# Editing a minibinder against a DUF2188 domain

Our target is a DUF2188 domain-containing protein from an unclassified Luteibacter, and the sequence may be just one domain of it.

Target: MTAVTIYVARPSTARGLWRMTTNGRAEQFHATEGEAMKAATWLARFLEDAGEEVVVKMEAADGHWEIMRS

Starting minibinder: MRVLRVEHAISLRGASGGRDRDPVAVIHFNFDVYEDGSVELPGLVVEYDASASDEELRRLLREIREEIEWFIEIARRILERRARR

Computed backbone of the complex, before any changes:
Amino acid sequence: MTAVTIYVARPSTARGLWRMTTNGRAEQFHATEGEAMKAATWLARFLEDAGEEVVVKMEAADGHWEIMRS
Amino acid sequence: MRVLRVEHAISLRGASGGRDRDPVAVIHFNFDVYEDGSVELPGLVVEYDASASDEELRRLLREIREEIEWFIEIARRILERRARR
Repeated sequence: MTAVTIYVARPSTARGLWRMTTNGRAEQFHATEGEAMKAATWLARFLEDAGEEVVVKMEAADGHWEIMRS
Repeated sequence: MRVLRVEHAISLRGASGGRDRDPVAVIHFNFDVYEDGSVELPGLVVEYDASASDEELRRLLREIREEIEWFIEIARRILERRARR
């Protein structure tokens, strides 16, 4: 039984984009935290409907991963 | 009859490094899955930088295919689960 983790990462620069990805998949880029979290939430529900266990993690300002959905 | 619609957008990054990570393409796609298991892809729109190299375009096409295939597989699993009820 393996959970899927969706990562929402902070921009690497002040003008960079928020990034959303799952292990081994292409990154999605979003202008804001809110847009990135909305995409991650949609994907989580999509995968949960398919029977996957999903965890959504967001990179906090201090660099640790914060669980946003489980 | 249509039983599932997937709508999604992917912003893809070029091969360049450094601080600038702006996407070189934005892909909008949707597909429908029908009761008989058939799949239609009625919409695929790609917005991309006209200056993209051949290598970047090949990489982009590969990434588009892989993402669409993954979403289709997930959608089929949803339908299988619905059919069990």

All the structures and binding effects here are computed, and only experiments could confirm them.

## Leucine in place of Pro23

Our first trial puts leucine in place of Pro23, a binder loop residue that just grazes the target's Leu17. The predicted call is that it enhances binding. This becomes the template, the best design so far, on which we make the next edit.

Leu23 has no consistent contact with the target, so contacts don't explain the gain. Perhaps the loop settles more easily without proline's rigid ring.

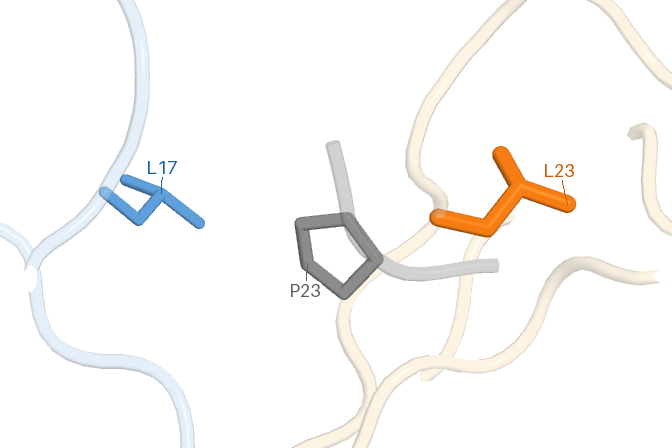
Leucine in place of Pro23 near Leu17, with the old side chain gray, the new one orange and target residues blue. Here and below, any dashes link polar atoms that lie close in one sampled model; the text goes by what most predictions agree on, which may be fewer bonds.

## Phenylalanine in place of Val24

Val24, in the binder's second strand, rests against the target's Phe29. Phenylalanine here sends predicted binding far down from the template, so we keep valine.

The complex no longer has a reliable modelled arrangement, leaving no new contacts to read. Valine suits a strand, and a large ring may simply not fit.

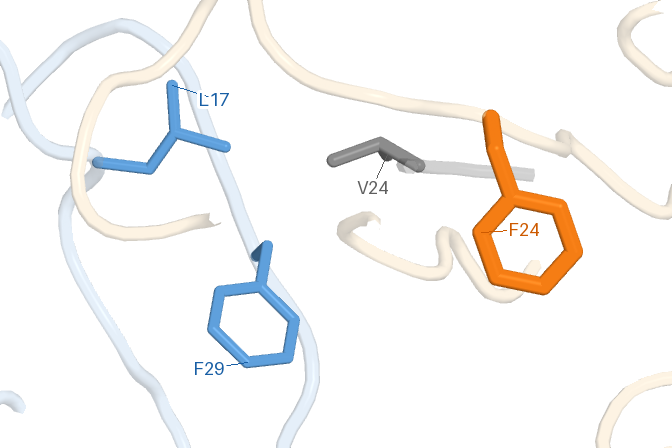
Phenylalanine in place of Val24, laid onto the earlier design's pose, with target Leu17 and Phe29.

## Tryptophan in place of Phe71

On the binder's helix, Phe71 meets Trp42 and Phe46 of the target's helix. With tryptophan in its place, the binder is predicted to grip much worse, and the template stands.

Again, no trustworthy placement emerges. The likely trouble is bulk, since a double ring beside two target aromatics could hold the helices apart.

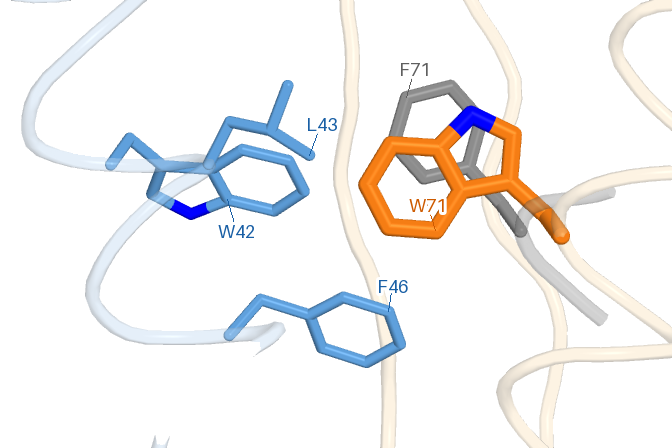
Tryptophan in place of Phe71, with target Trp42, Leu43 and Phe46.

## Methionine in place of Ile74

A turn along the binder's helix, Ile74 lies against the target's Phe46 and Leu47. We try methionine, and the predicted call is reduced binding. Isoleucine stays.

Met74 keeps both partners and adds the target's Ala50, which the binder's Arg77 now touches too. So more contacts need not mean a better design. This hydrophobic patch may prefer a compact, branched side chain to a long, flexible one.

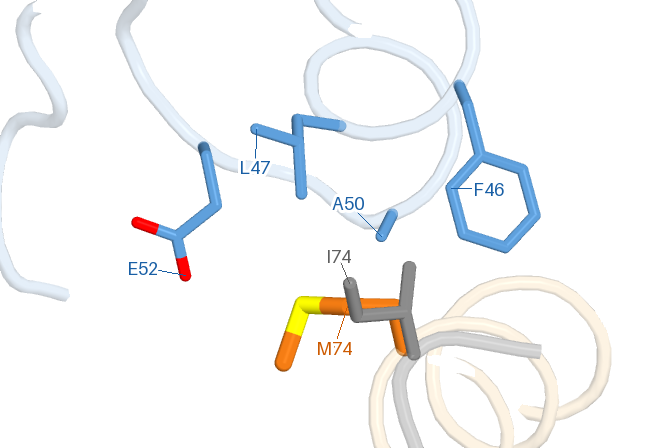
Methionine in place of Ile74, with target Phe46, Leu47, Ala50 and Glu52.

## Isoleucine in place of His8

His8, in the binder's first strand, leans on the target's Trp42. Put isoleucine there, and predicted binding is down against the template, which we keep.

Ile8 still touches Trp42. The difference may be shape, with histidine's flat ring suiting the tryptophan better than a branched hydrocarbon does.

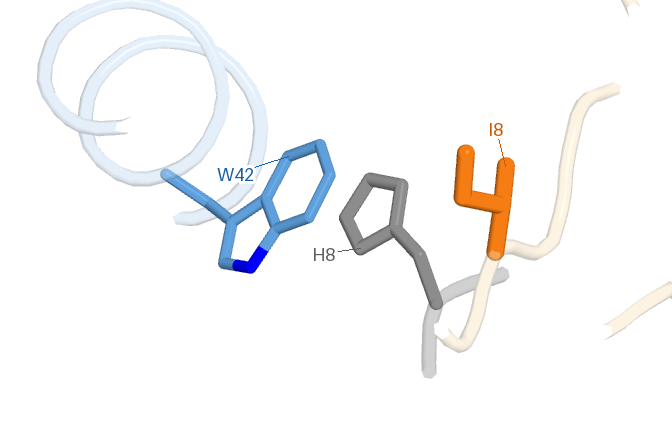
Isoleucine in place of His8, with target Trp42.

## Leucine in place of Phe71

We return to the binder's Phe71 and its target partners, Trp42 and Phe46. With leucine in its place, the binder is expected to grip better. The template now carries Leu23 and Leu71.

Leucine keeps both contacts with less bulk. Put that beside the tryptophan trial and we can infer a tight space, where a smaller hydrophobic residue lets the helices sit together more comfortably.

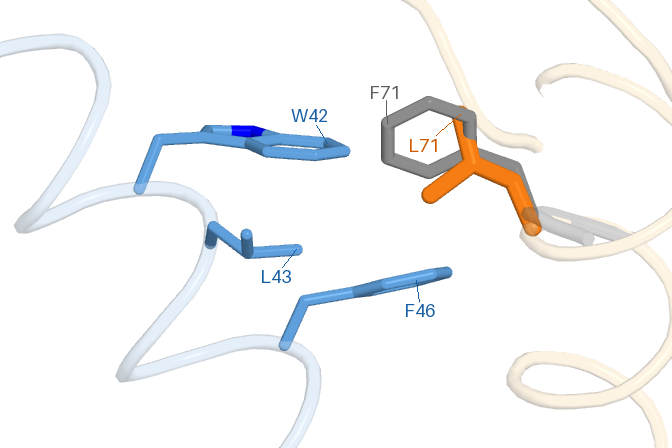
Leucine in place of Phe71, with target Trp42, Leu43 and Phe46.

## Glutamine in place of Arg81

Late in the binder's helix, Arg81 hydrogen-bonds to the backbone of the target's Asp49 and lies along Ala50 and Gly51. For glutamine in its place, the predicted call is greatly reduced binding. We keep arginine.

Gln81 touches only Ala50, bonding to that backbone instead. The target's helix ends here, and helix ends expose carbonyl oxygens that welcome positive charge. Glutamine probably lacks both the charge and the reach.

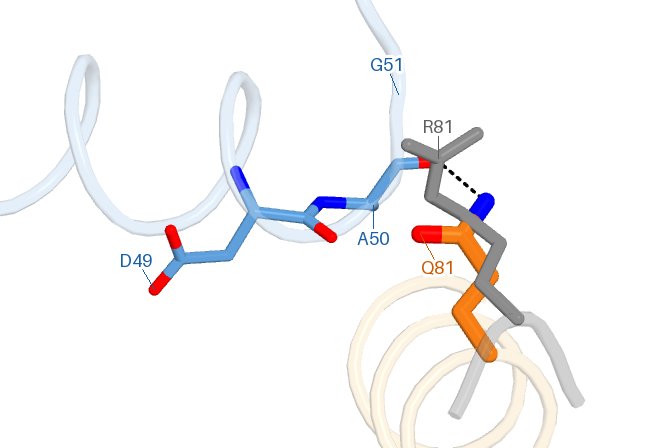
Glutamine in place of Arg81, with target Asp49, Ala50 and Gly51.

## Tyrosine in place of His8

Now tyrosine replaces the binder's His8, beside the target's Trp42. Predicted binding goes down relative to the template, and histidine stays.

Tyr8 keeps the Trp42 contact and adds a hydrogen bond to the target's Gln28. Evidently a flat ring isn't enough. The larger side chain may cost more in fit than the new bond returns.

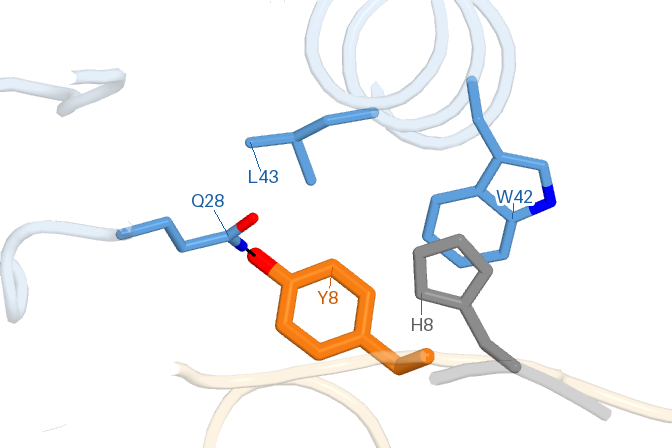
Tyrosine in place of His8, with target Gln28, Trp42 and Leu43.

## Glycine in place of Ser11

Ser11, in the binder's first strand, shares a backbone-to-backbone hydrogen bond with the target's Phe29. With glycine there, the binder is predicted to grip far worse, so the template is unchanged.

The backbone bond moves to the target's Glu27. The binder's His8 and Leu71 lose Trp42, and its Ile10 loses Gln28. New contacts form, from binder His8 to target Gln28, Leu23 to Phe29 and Trp70 to Leu47, but they don't compensate. Glycine's flexibility plausibly lets the strand slip, so a side chain can matter even when the backbone makes the bond.

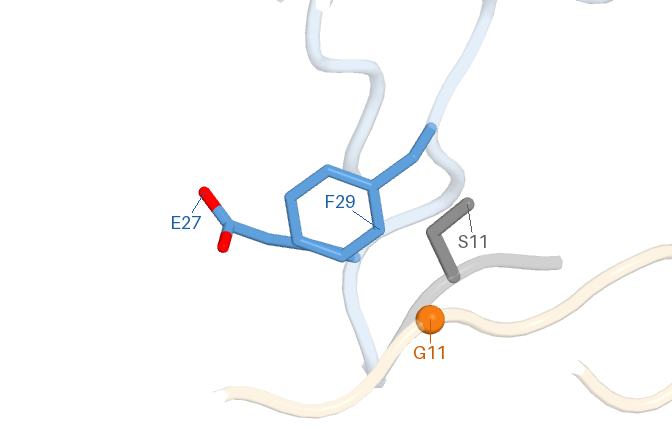
Glycine in place of Ser11, with the old binder laid onto the new pose, beside target Glu27 and Phe29.

## Phenylalanine in place of Trp70

Trp70, on the binder's helix, touches the target's Arg25 and Leu43. We try phenylalanine, and the predicted call is enhanced binding. Phe70 joins Leu23 and Leu71 in the template.

The smaller ring gives up Leu43 but keeps Arg25, and the binder's Glu63 now meets the target's Ala26. Aromatic rings are good company for arginine, and a slimmer one may let the helix settle closer to this target loop.

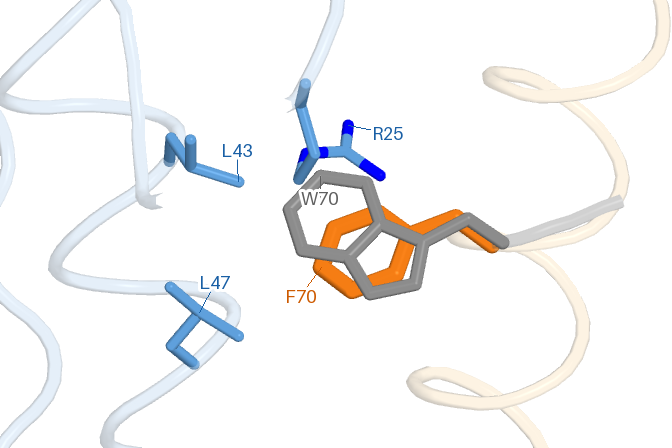
Phenylalanine in place of Trp70, with target Arg25, Leu43 and Leu47.

## Aspartate in place of His8

Here the binder's His8, still against the target's Trp42, becomes aspartate. Predicted binding falls far below the template's, and we drop the edit.

Asp8 touches Trp42, but the binder's Glu63 loses the target's Ala26. A short, negative side chain is probably a poor neighbor for the tryptophan ring, and aspartate also tends to disfavor strands.

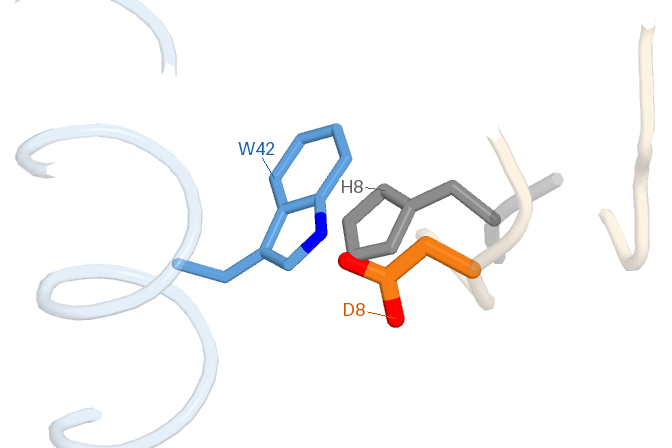
Aspartate in place of His8, with target Trp42.

## Alanine in place of Val6

From the binder's first strand, Val6 reaches both Trp42 and Phe46 of the target. With alanine in its place, the modelled binder grips much worse. Valine stays.

Ala6 reaches only Trp42. Elsewhere, the binder's Ser11 gains side-chain contact with the target's Phe29 and a hydrogen bond to its backbone, while Leu23 meets the target's Leu17. This suggests the binder shifts when alanine leaves the aromatic patch underfilled.

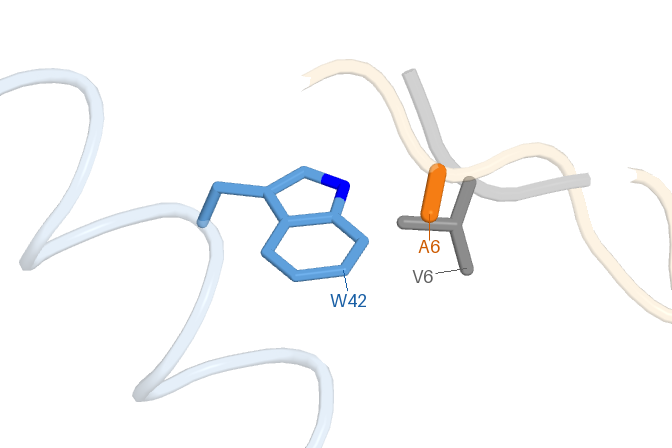
Alanine in place of Val6, with the old binder laid onto the new pose, beside target Trp42.

## Alanine in place of Leu12

Leu12, in the same binder strand, only brushes the target from Ala26 through Phe29. For alanine here, the predicted call is sharply reduced binding, so we keep leucine.

Ala12 retains just a faint touch on Phe29. Such light contacts hardly explain so large a loss. Leucine may instead support the binder's own fold, holding this strand in position.

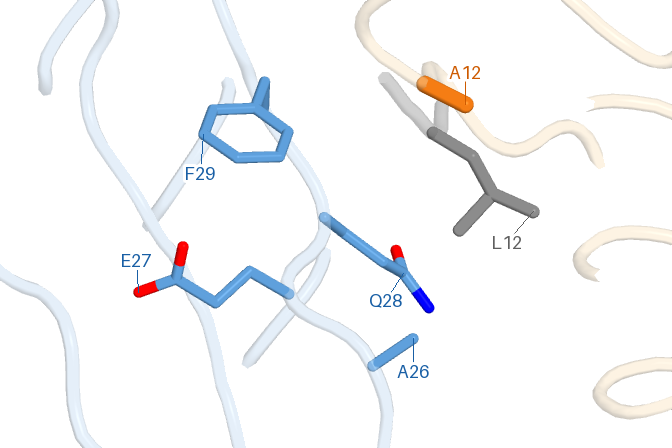
Alanine in place of Leu12, with target Ala26, Glu27, Gln28 and Phe29.

## Tyrosine in place of His8, alongside Phe70

We again swap the binder's His8, the neighbor of target Trp42, for tyrosine, now in a template carrying Phe70. Predicted binding is far down, and the template holds.

Tyr8 touches Trp42, and both rests against and hydrogen-bonds to the target's Gln28. The contacts don't explain why the loss is steeper this time. Histidine has outperformed isoleucine, aspartate and tyrosine, which suggests that a compact ring fits best.

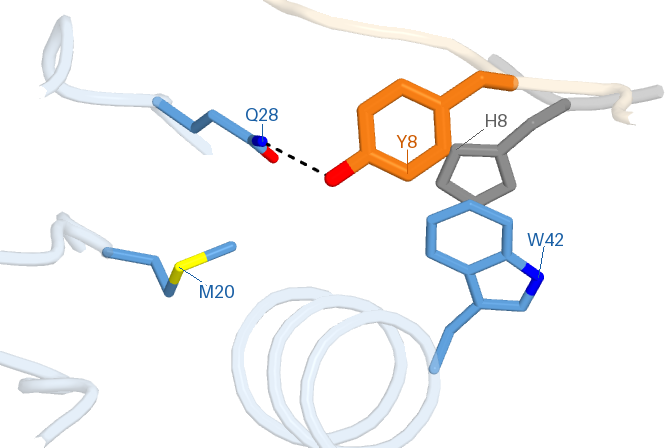
Tyrosine in place of His8, with target Met20, Gln28 and Trp42.

## Isoleucine in place of Glu63

Glu63, on the binder's helix, sits against the target's Ala26. With isoleucine in its place, the binder is expected to grip far worse. Glutamate stays.

Ile63 still touches Ala26, and the binder's Phe70 even gains the target's Leu43, so the cause isn't evident from contacts. Glutamate may suit the helix better, or its charge may help near the target's Arg25.

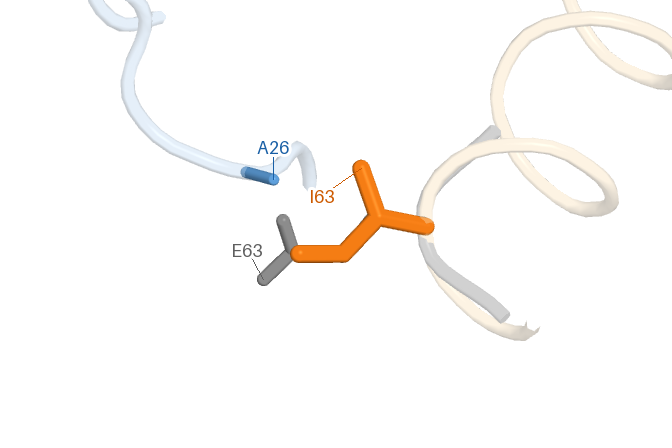
Isoleucine in place of Glu63, with target Ala26.

## Valine in place of Ile78

The binder's Ile78 reaches from its helix to the target's Phe46, Asp49 and Ala50. We try valine, and the predicted call is reduced binding. The template keeps isoleucine.

Val78 holds on to Asp49 and Ala50 but loses Phe46. Isoleucine's extra carbon appears to be what reaches that ring.

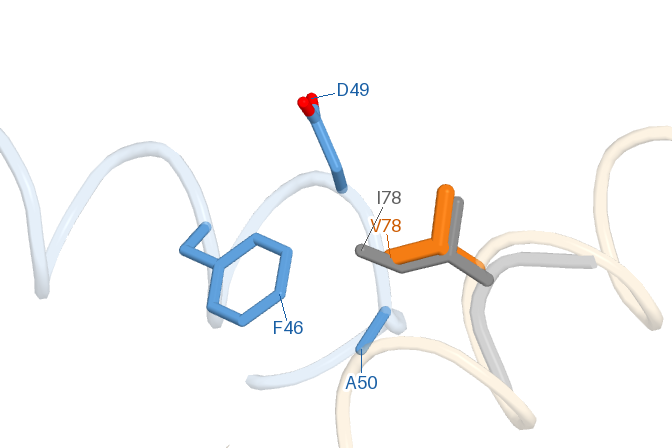
Valine in place of Ile78, with target Phe46, Asp49 and Ala50.

## Valine in place of Ile74

We make the same edit at the binder's Ile74, which lies against the target's Phe46 and Leu47. Predicted binding is about level with the template, which stays as it is.

Val74 keeps both contacts, so the extra carbon seems dispensable here. Together with the methionine trial, this points to a preference for compact, branched side chains.

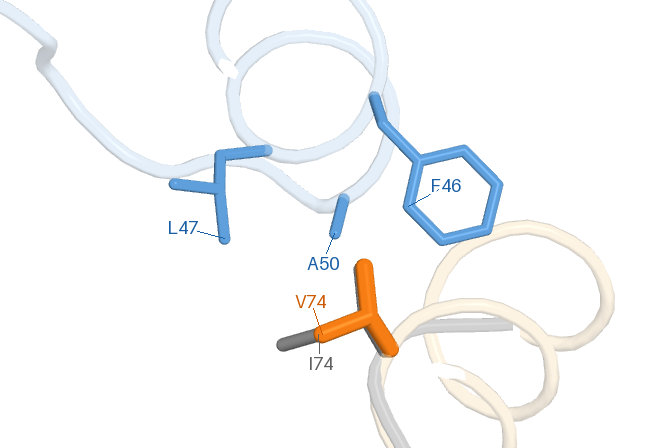
Valine in place of Ile74, with target Phe46, Leu47 and Ala50.

## What this target wants from a binder

Our best design carries leucine in place of Pro23, phenylalanine in place of Trp70 and leucine in place of Phe71. It is predicted to bind far better than the starting design, with a confidently modelled interface.

Final design: MRVLRVEHAISLRGASGGRDRDLVAVIHFNFDVYEDGSVELPGLVVEYDASASDEELRRLLREIREEIEFLIEIARRILERRARR

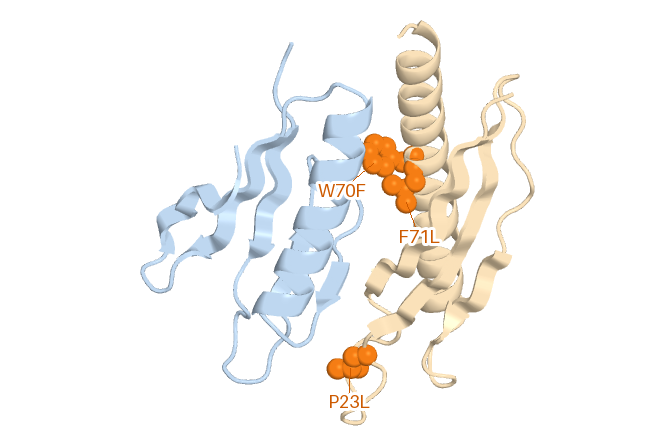
The whole final complex, with the target pale blue, the binder pale orange and side chains that differ from the start as orange spheres.

The predictions favor closely fitted side chains over the target's Trp42, Phe46 and Leu47. On the binder, that means valine at 6, histidine at 8, leucine at 71, isoleucine or valine at 74 and isoleucine at 78. They disfavor extra bulk at 71, methionine at 74 and trimming at 6 or 78.

Along the target's strand, they favor the binder's Ser11 pairing with Phe29, supported by Leu12 and Val24, with leucine over proline at 23. Avoid glycine at 11, alanine at 12 and phenylalanine at 24.

At the edges, they favor binder Phe70 against target Arg25, Glu63 beside Ala26, and Arg81 bonding to the Asp49 backbone. The model also has salt bridges from binder Glu67 to target Arg25 and from Arg77 to Glu52, though no trial edits them. Above all, the predictions favor fit, and an added contact often comes with a poorer design.